# Editing a nanobody against YbeY

The starting design is a 126-residue nanobody set against the endoribonuclease YbeY from Bdellovibrionales. Every structure and outcome here is a computer prediction, with no laboratory measurement behind it.

Target sequence: MEILFVNKTKTEIPETFLMDWSEAIVSSLVERDVLIPSEVEELVAVFVDEEKIRELNLNFRSKDKATDVLSFAPVEESSLGELVFCIEVIRENAKEHKLSFEQELAYMYLHGVLHLLGFEHETNEEDAKEMFDLQDSIFENLSGQFF

Starting nanobody: QVQLQESGGGLVAAGGSLRLSCAASGNNFGLYNFGWYRQAPGKERELVASISVAGVARYADSVKGRFTISRDNAKNTVYLAMASLKPEDTAVYYCAAKRAQVIYGGRPGSDPPIYWGQGTQVTVSS

Co-folded model of the target and the binder:
Amino acid sequence: MEILFVNKTKTEIPETFLMDWSEAIVSSLVERDVLIPSEVEELVAVFVDEEKIRELNLNFRSKDKATDVLSFAPVEESSLGELVFCIEVIRENAKEHKLSFEQELAYMYLHGVLHLLGFEHETNEEDAKEMFDLQDSIFENLSGQFF
Amino acid sequence: QVQLQESGGGLVAAGGSLRLSCAASGNNFGLYNFGWYRQAPGKERELVASISVAGVARYADSVKGRFTISRDNAKNTVYLAMASLKPEDTAVYYCAAKRAQVIYGGRPGSDPPIYWGQGTQVTVSS
Repeated sequence: MEILFVNKTKTEIPETFLMDWSEAIVSSLVERDVLIPSEVEELVAVFVDEEKIRELNLNFRSKDKATDVLSFAPVEESSLGELVFCIEVIRENAKEHKLSFEQELAYMYLHGVLHLLGFEHETNEEDAKEMFDLQDSIFENLSGQFF
Repeated sequence: QVQLQESGGGLVAAGGSLRLSCAASGNNFGLYNFGWYRQAPGKERELVASISVAGVARYADSVKGRFTISRDNAKNTVYLAMASLKPEDTAVYYCAAKRAQVIYGGRPGSDPPIYWGQGTQVTVSS
């Protein structure tokens, strides 16, 4: 699975880091028997400003505020979907969490991938626990390689 | 639930340019991914370009570098700027809309329907 980067901001993004992180995540998911559909060839990572992600968050989640990431269903069958990131919110959250920008971005990328694979955290506590346990286990196991 | 009306087609010489417009009626424009399709006589309808709610544009290989899709949410309009036109670009061009879906877990329950415009003819002469 390859990443297609679409940067709609003037801020540079760490594309090589995200490519390497994505590959490691995919390997970890396979080891844990979480399969990516065979028709999927790519994932889109889109970076937008606060105004744009606030608009999307209002339109699709009824929340008139910026958020760090939104996950959209694929436009075509060969795509896993589109992850829409806001760099500014990720930076703010990284400071709050005492993480680097790359650590926060990596965590949010993993979070978005799990959403596109069908994991959820807003319906009930058992599904939320499953998703966050998997997410945190993968993040912890890979952190020594990347951070 | 969305109605689409294309305009801007016509006859143009090879190497020329055209800009197609797709006006969407309704107040839900920002909820849709849009695409331009084309159908030449005796051929199947094919996707030419698409643009997501996040502004991600994609193109068929046959038009990359020559065509540009864009959307103007304020005007409820999608555009296809076509440059360096070739006779093989001759077709009826259709605007299409499909509702975008945010994913929180689970799969979308059903595939949203595609809404089609009536089409606009583009003819590229030698």

Residues are numbered sequentially along each chain, not by an antibody scheme. All three binding loops meet the target. In CDR1, Leu31 rests on the target's helical Asn59 and Phe60. CDR2 sets Val53 against target Leu56, Phe60 and Phe72, and Val56 against the strand residues Val6, Val44 and Val46. In CDR3, Gln101 and Ile103 pair backbone to backbone with target Ala73 and Ser71.

Edits always name binder residues. Each mutant is made from, and compared with, the baseline: the best design so far.

## 1. Arg58Asn + Gly105Tyr

Does Arg58Asn + Gly105Tyr strengthen the binder's hold on the target?

Prediction: No, binding stays roughly where it is.

In CDR2, Asn58 still touches target Glu76 but loses arginine's salt bridges to it and Glu42. In CDR3, Tyr105 lies against target Glu122 and Thr123, where glycine made little contact. The changes may offset each other, or both may matter little.

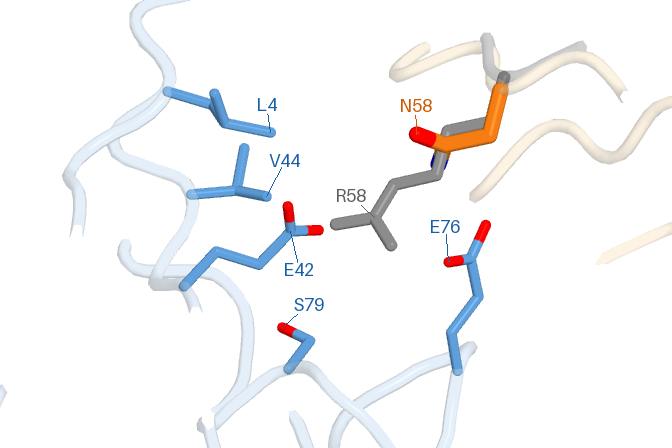
Arg58Asn near target Glu42 and Glu76, with the old side chain gray, the new one orange and target residues blue. Dashes in these pictures mark polar contacts in a single prediction; the text counts only contacts that most of the models share.

## 2. Leu31Met + Ala54Arg

Compared with the baseline, does Leu31Met + Ala54Arg improve binding?

Prediction: No, binding declines sharply.

The mutant cannot be placed reliably on the target, so its contacts are unknown. Ala54 in CDR2 sits close to target Val46, Val84, Lys8 and Lys52, where a long, positive arginine could be crowded and repelled. The methionine in CDR1 may also contribute.

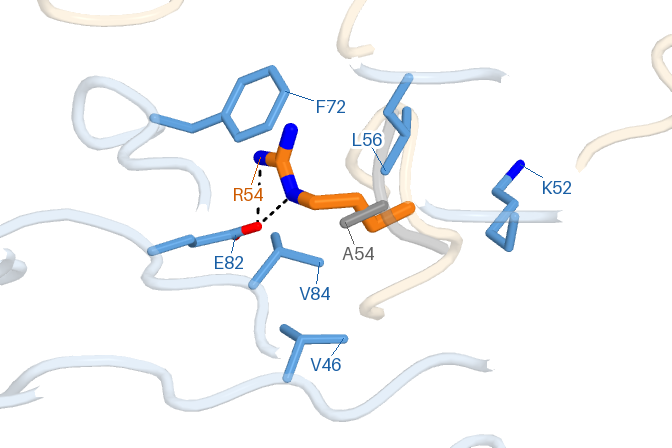
Ala54Arg with target Val46, Lys52, Glu82 and Val84.

## 3. Val53Leu + Gly55Ser

Does Val53Leu + Gly55Ser compromise binding relative to the baseline?

Prediction: Yes, it compromises it.

Leu53 keeps target Phe60 and Phe72 but loses Leu56 and the backbone hydrogen bond to Lys52. Ser55 loses glycine's backbone bond to target Lys8, which Ala54 picks up. Target Val46 likewise passes from binder Val56 to Ala54, suggesting that CDR2 shifts into a poorer fit.

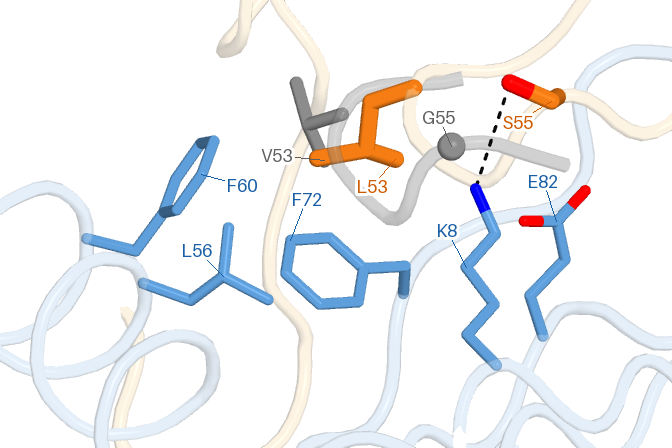
Val53Leu + Gly55Ser with target Lys8, Leu56, Phe60 and Phe72.

## 4. Gly105Leu + Ser110Asn

What would you expect for binding from Gly105Leu + Ser110Asn?

Prediction: Essentially no change.

Both edits are in CDR3. Leu105 only grazes target Glu120, Glu122 and Thr123, a polar stretch with little to offer a greasy side chain. Position 110 has no lasting contact before or after.

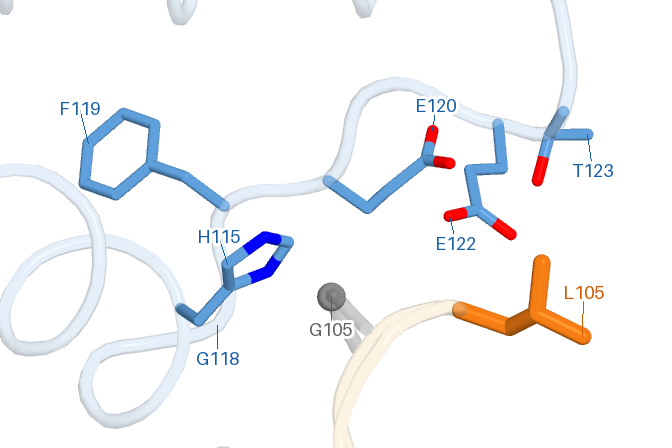
Gly105Leu beside target Glu120, Glu122 and Thr123.

## 5. Tyr104Asp + Arg107Pro

What happens to affinity when Tyr104Asp + Arg107Pro is introduced?

Prediction: Affinity rises, and this mutant becomes the baseline.

Asp104 stays against target Arg61 but gives up tyrosine's hydrogen bonds and brings a negative charge near Glu122. Pro107, like the arginine, hardly meets the target. Binder Ile103 gains a backbone hydrogen bond to target His115. These contacts do not readily explain the gain, though proline may help set the shape of CDR3.

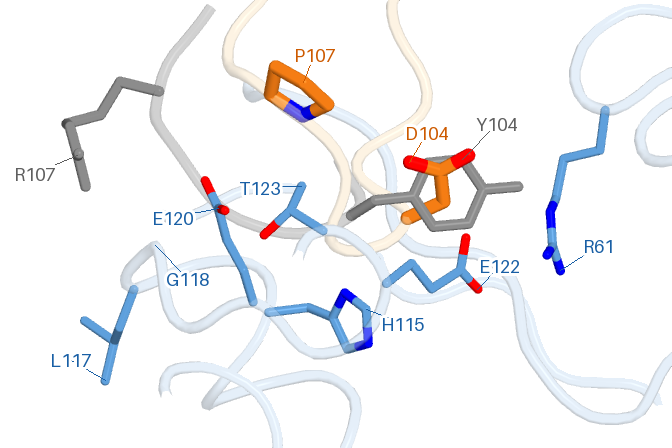
Tyr104Asp + Arg107Pro with target Arg61, His115, Glu120 and Glu122.

## 6. Leu31Ile + Val102Leu

Does Leu31Ile + Val102Leu tighten the binder's grip?

Prediction: Yes, binding strengthens, and both edits join the baseline.

Ile31 keeps the contacts with target Asn59 and Phe60. In CDR3, the longer Leu102 adds target Leu70 to valine's Phe60, Arg61 and Phe72. Binder Asn33 and Ala54 also settle against target Val75 and Val46. Fuller hydrophobic packing is a plausible cause, but neither edit is isolated.

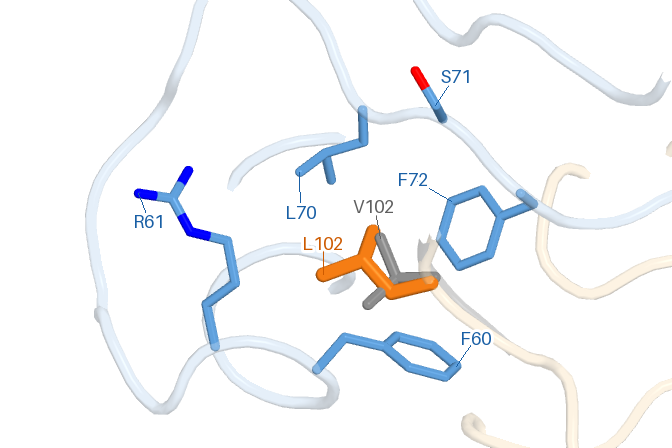
Val102Leu among target Phe60, Arg61, Leu70 and Phe72.

## 7. Val56Ile + Gly106Asn

Does Val56Ile + Gly106Asn bind better than the baseline?

Prediction: No, binding is on a par.

Ile56 covers the same target residues as valine: Val6, Val44, Val46 and Glu82. The site seems to accept either branched side chain. In CDR3, Asn106 and Pro107 gain contact with target Glu122 and Glu120, while Ala54 in CDR2 loses Val46.

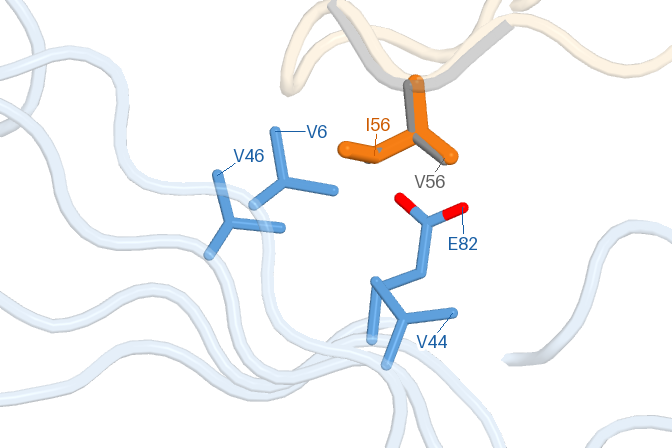
Val56Ile against target Val6, Val44, Val46 and Glu82.

## 8. Leu102Val + Gly106Asn

Does Leu102Val + Gly106Asn set binding back?

Prediction: No, it matches the baseline.

Valine loses target Arg61 and Leu70 but holds Phe60 and Phe72, and Asn106 again leans on target Glu122. Unless asparagine is compensating, leucine's extra reach matters little, which cautions against crediting it alone for mutant 6.

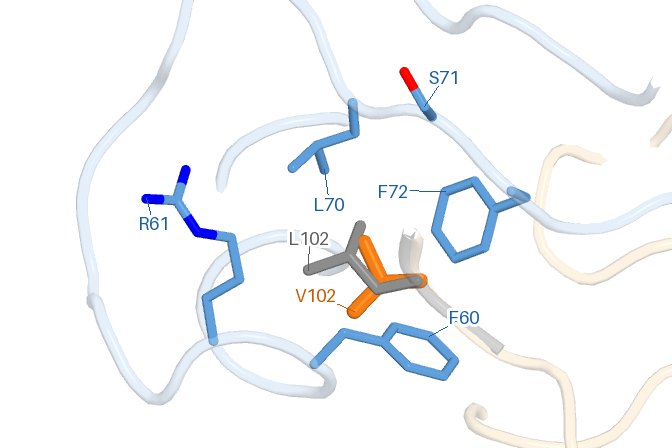
Leu102Val with target Phe60, Arg61, Leu70 and Phe72.

## 9. Arg99Glu + Leu102Pro + Pro107Arg

If you tried Arg99Glu + Leu102Pro + Pro107Arg, what would you anticipate?

Prediction: Essentially no change in binding.

Position 99 in CDR3 stays off the target, and Arg107 only brushes target Glu120. Pro102 retains target Phe60 and Phe72, perhaps the contacts that count most there. Binder Asp104 gains a salt bridge to target Arg61, possibly offsetting Ile103's lost bond to target His115.

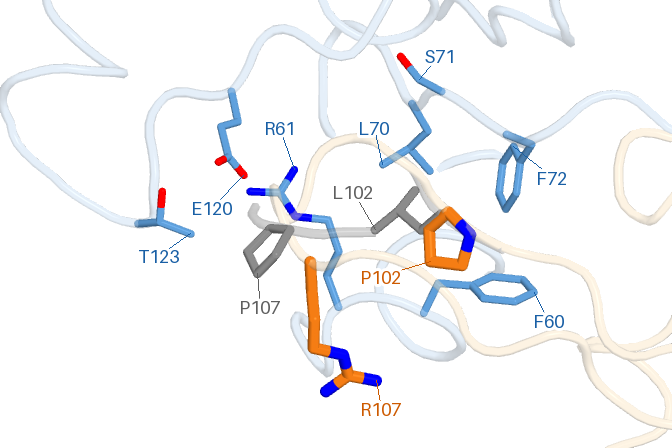
Leu102Pro + Pro107Arg with target Phe60, Phe72 and Glu120.

## 10. Gln101Pro + Asp104Ser

How does affinity respond to Gln101Pro + Asp104Ser?

Prediction: Affinity falls steeply.

Pro101 keeps the backbone bond to target Ala73 and packs against it. Ser104 removes the like charge near target Glu122. Binder Ile103 loses its bond to target His115, and Asn33 leaves target Val75, but mutant 9 tolerates both losses. The contacts therefore leave the drop unexplained; proline may strain this paired stretch of backbone.

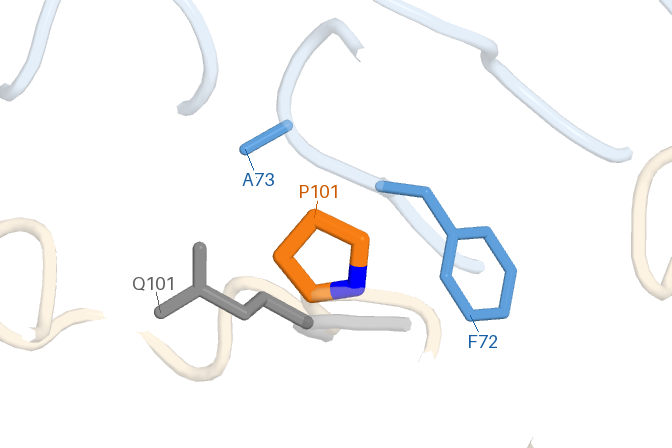
Gln101Pro beside target Phe72 and Ala73.

## 11. Ala54Val + Ile103Thr

Does Ala54Val + Ile103Thr strengthen the hold on YbeY?

Prediction: No, binding gets weaker.

Val54 adds contact with target Leu56 and Val84, but its neighbours pay: Val53 loses its bond to target Lys52, and Val56 leaves target Val46. Thr103 keeps the pairing with target Ser71 but loses His115. Crowding in CDR2 or a more polar side chain beside target Leu116 could be responsible.

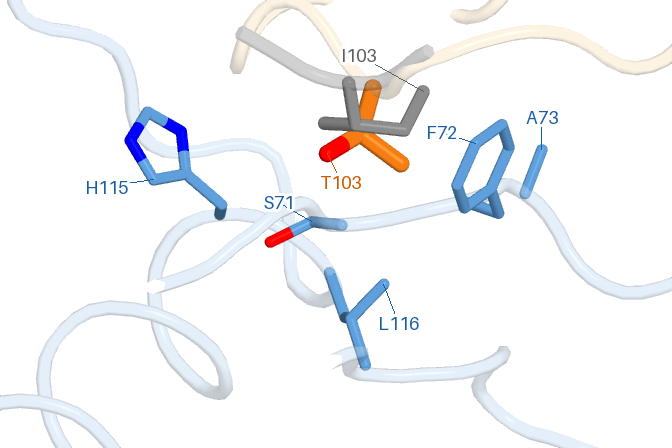
Ile103Thr with target Ser71, Ala73, His115 and Leu116.

## 12. Ser52Thr + Gly55Glu + Arg99Lys

Against the baseline, does Ser52Thr + Gly55Glu + Arg99Lys improve binding?

Prediction: Yes, binding improves, and all three edits enter the baseline.

In CDR2, Thr52 keeps serine's hydrogen bond to target Glu82 and adds packing there. Binder Glu55 preserves the backbone bond to target Lys8 while lying along target Lys52 and forming a salt bridge with it. Lys99 has no lasting contact, so the CDR2 pair is the likelier source of the gain.

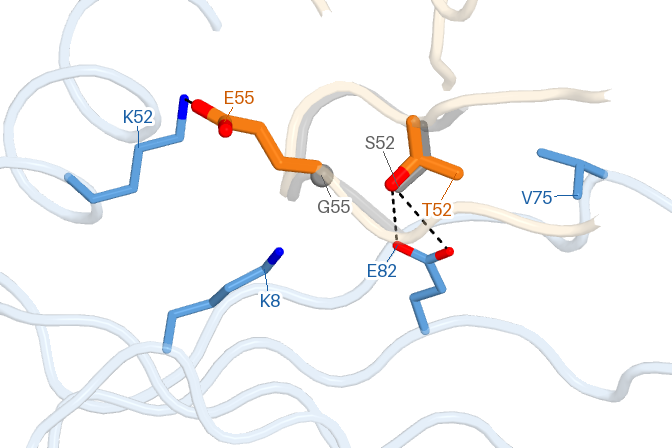
Ser52Thr + Gly55Glu with target Lys8, Lys52 and Glu82.

## 13. Ile31Arg + Ile103Trp + Gly105Leu

Is binding compromised by Ile31Arg + Ile103Trp + Gly105Leu?

Prediction: Yes, severely.

Arg31 keeps its packing and adds a hydrogen bond to the backbone of target Asn59. The bulky Trp103 still pairs with target Ser71 but loses His115. In this baseline, Gly105 bonds backbone to backbone with target His121 and Glu122, and leucine loses both bonds. Mutant 4 tolerates leucine before those bonds exist, so any cost may depend on the loop's shape.

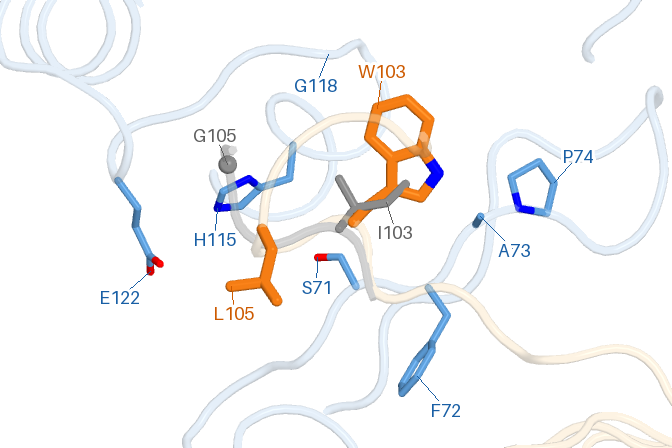
Ile103Trp + Gly105Leu with target Ser71, Phe72, His115 and Glu122.

## 14. Val53Asp + Ala100Trp + Gly105Gln

What outcome would you expect from Val53Asp + Ala100Trp + Gly105Gln?

Prediction: A large decline in binding.

Asp53 loses target Phe60 and Phe72 and puts a negative charge near the target's Glu55. In CDR3, Trp100 keeps both phenylalanines and reaches target Ala73 and Glu82, while binder Thr52 loses its hold on Glu82. Gln105 forfeits glycine's backbone bonds. A charge in a hydrophobic site, crowding and lost bonds could all contribute.

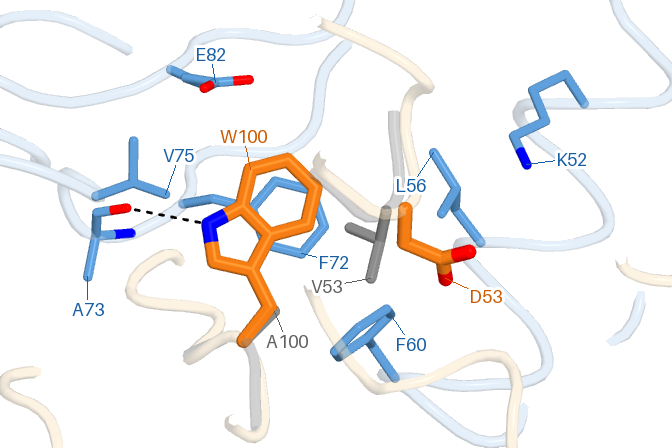
Val53Asp + Ala100Trp with target Leu56, Phe60, Phe72 and Glu82.

## 15. Asn33Val + Glu55Tyr

What does Asn33Val + Glu55Tyr do to affinity?

Prediction: Affinity falls.

In CDR1, Val33 makes firmer contact with target Val75. Tyr55 still lies along target Lys52 and bonds to Lys8 through its backbone, but cannot form the salt bridge. Framework Asn73 also loses a hydrogen bond to the target's Glu55. The added packing apparently does not replace these polar links.

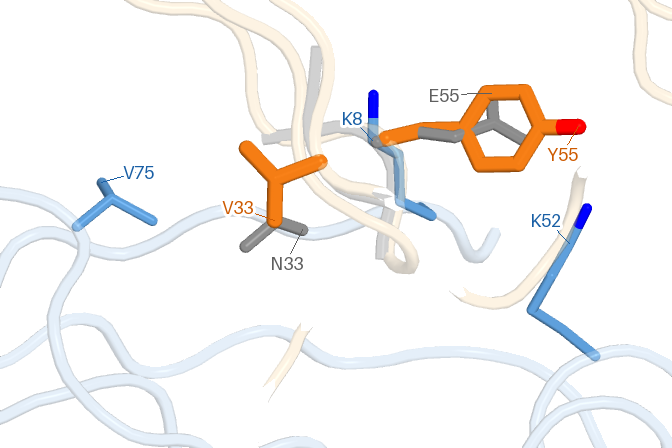
Asn33Val + Glu55Tyr with target Lys8, Lys52 and Val75.

## 16. Gln101Phe + Asp104Gln

Does Gln101Phe + Asp104Gln give a firmer hold on the target?

Prediction: No, binding weakens.

Phe101 keeps the backbone bond to target Ala73 and adds packing. Gln104, like aspartate here, makes only glancing contact. Its neighbours Ile103 and Gly105, however, lose their backbone bonds to target His115, His121 and Glu122, suggesting that one or both edits unsettle CDR3.

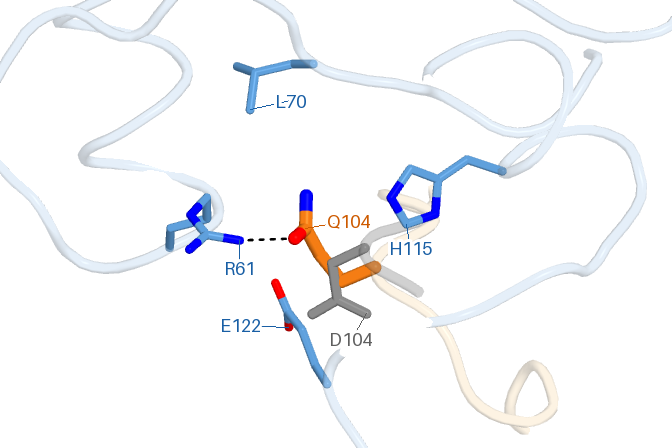
Asp104Gln near target Arg61, Leu70, His115 and Glu122.

## 17. Arg58Tyr + Pro107His

Is binding better with Arg58Tyr + Pro107His than with the baseline?

Prediction: No, it is on a par.

Tyr58 trades the salt bridges to target Glu42 and Glu76 for a hydrogen bond to Glu82, and rests on Val75 and Glu76. His107 only skims target Glu120, and binder Ile103 loses its bond to target His115. As in mutant 1, arginine's salt bridges appear replaceable.

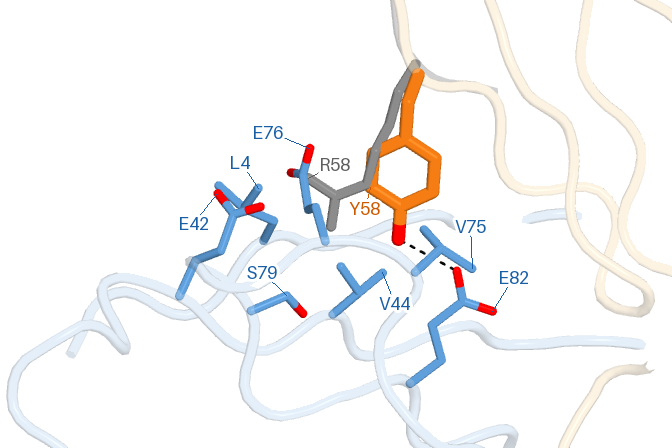
Arg58Tyr with target Glu42, Val75, Glu76 and Glu82.

## 18. Thr52Pro + Leu102Ile

Does Thr52Pro + Leu102Ile compromise binding?

Prediction: Yes, it falls below the baseline.

Pro52 still touches target Glu82 but has no hydroxyl to bond with it. Ile102 loses target Leu70, and binder Val56, Ala100 and Ile103 each lose a contact. Since valine and proline at 102 give up Leu70 without evident cost, the edit at 52 is the stronger suspect.

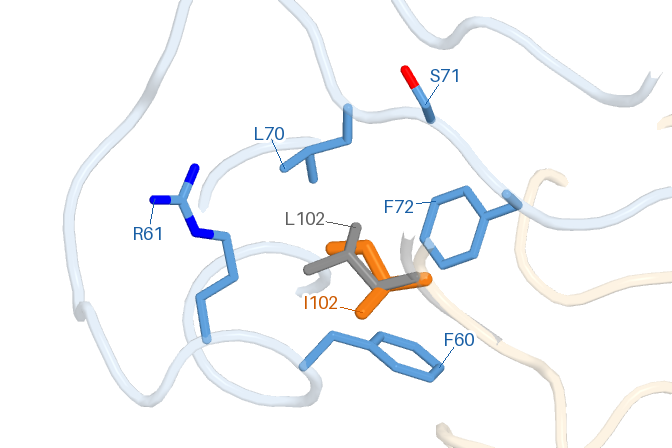
Leu102Ile among target Phe60, Arg61, Leu70 and Phe72.

## The resulting design

The best design is mutant 12, which carries Leu31Ile + Ser52Thr + Gly55Glu + Arg99Lys + Val102Leu + Tyr104Asp + Arg107Pro. It is predicted to bind far better than the start, with a confidently modelled interface.

Final sequence: QVQLQESGGGLVAAGGSLRLSCAASGNNFGIYNFGWYRQAPGKERELVASITVAEVARYADSVKGRFTISRDNAKNTVYLAMASLKPEDTAVYYCAAKKAQLIDGGPPGSDPPIYWGQGTQVTVSS

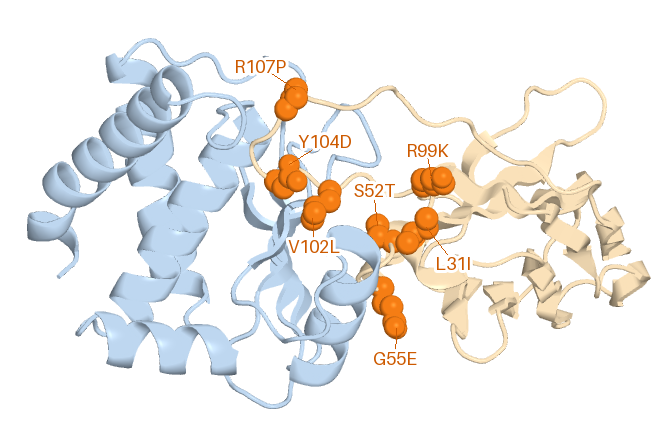
The final complex, with the target pale blue, the binder pale orange and side chains that differ from the start as orange spheres.

## What this target wants

Because edits come in groups, these preferences are inferences. The predictions favor compact hydrophobic side chains around target Phe60 and Phe72, supplied by binder Ile31, Val53, Ala100 and Leu102, with some latitude at 102. In CDR2 they favor a small residue at 54, valine or isoleucine at 56, a hydroxyl at 52 for target Glu82, and glutamate at 55 for target Lys52.

In CDR3, they favor backbone bonds from Gln101 and Ile103 to target Ala73 and Ser71, with isoleucine's side chain against His115 and Leu116. Glycine suits 105 once it pairs with target His121 and Glu122, and aspartate is the best-supported choice at 104 despite its sparse contacts. Binder positions 58, 99, 106, 107 and 110 appear tolerant.

The predictions argue against charge at 53, bulk at 54, 100 or 103, and proline at 52 or 101. Extra contacts seem to offer little when they disturb the fit of neighbouring residues.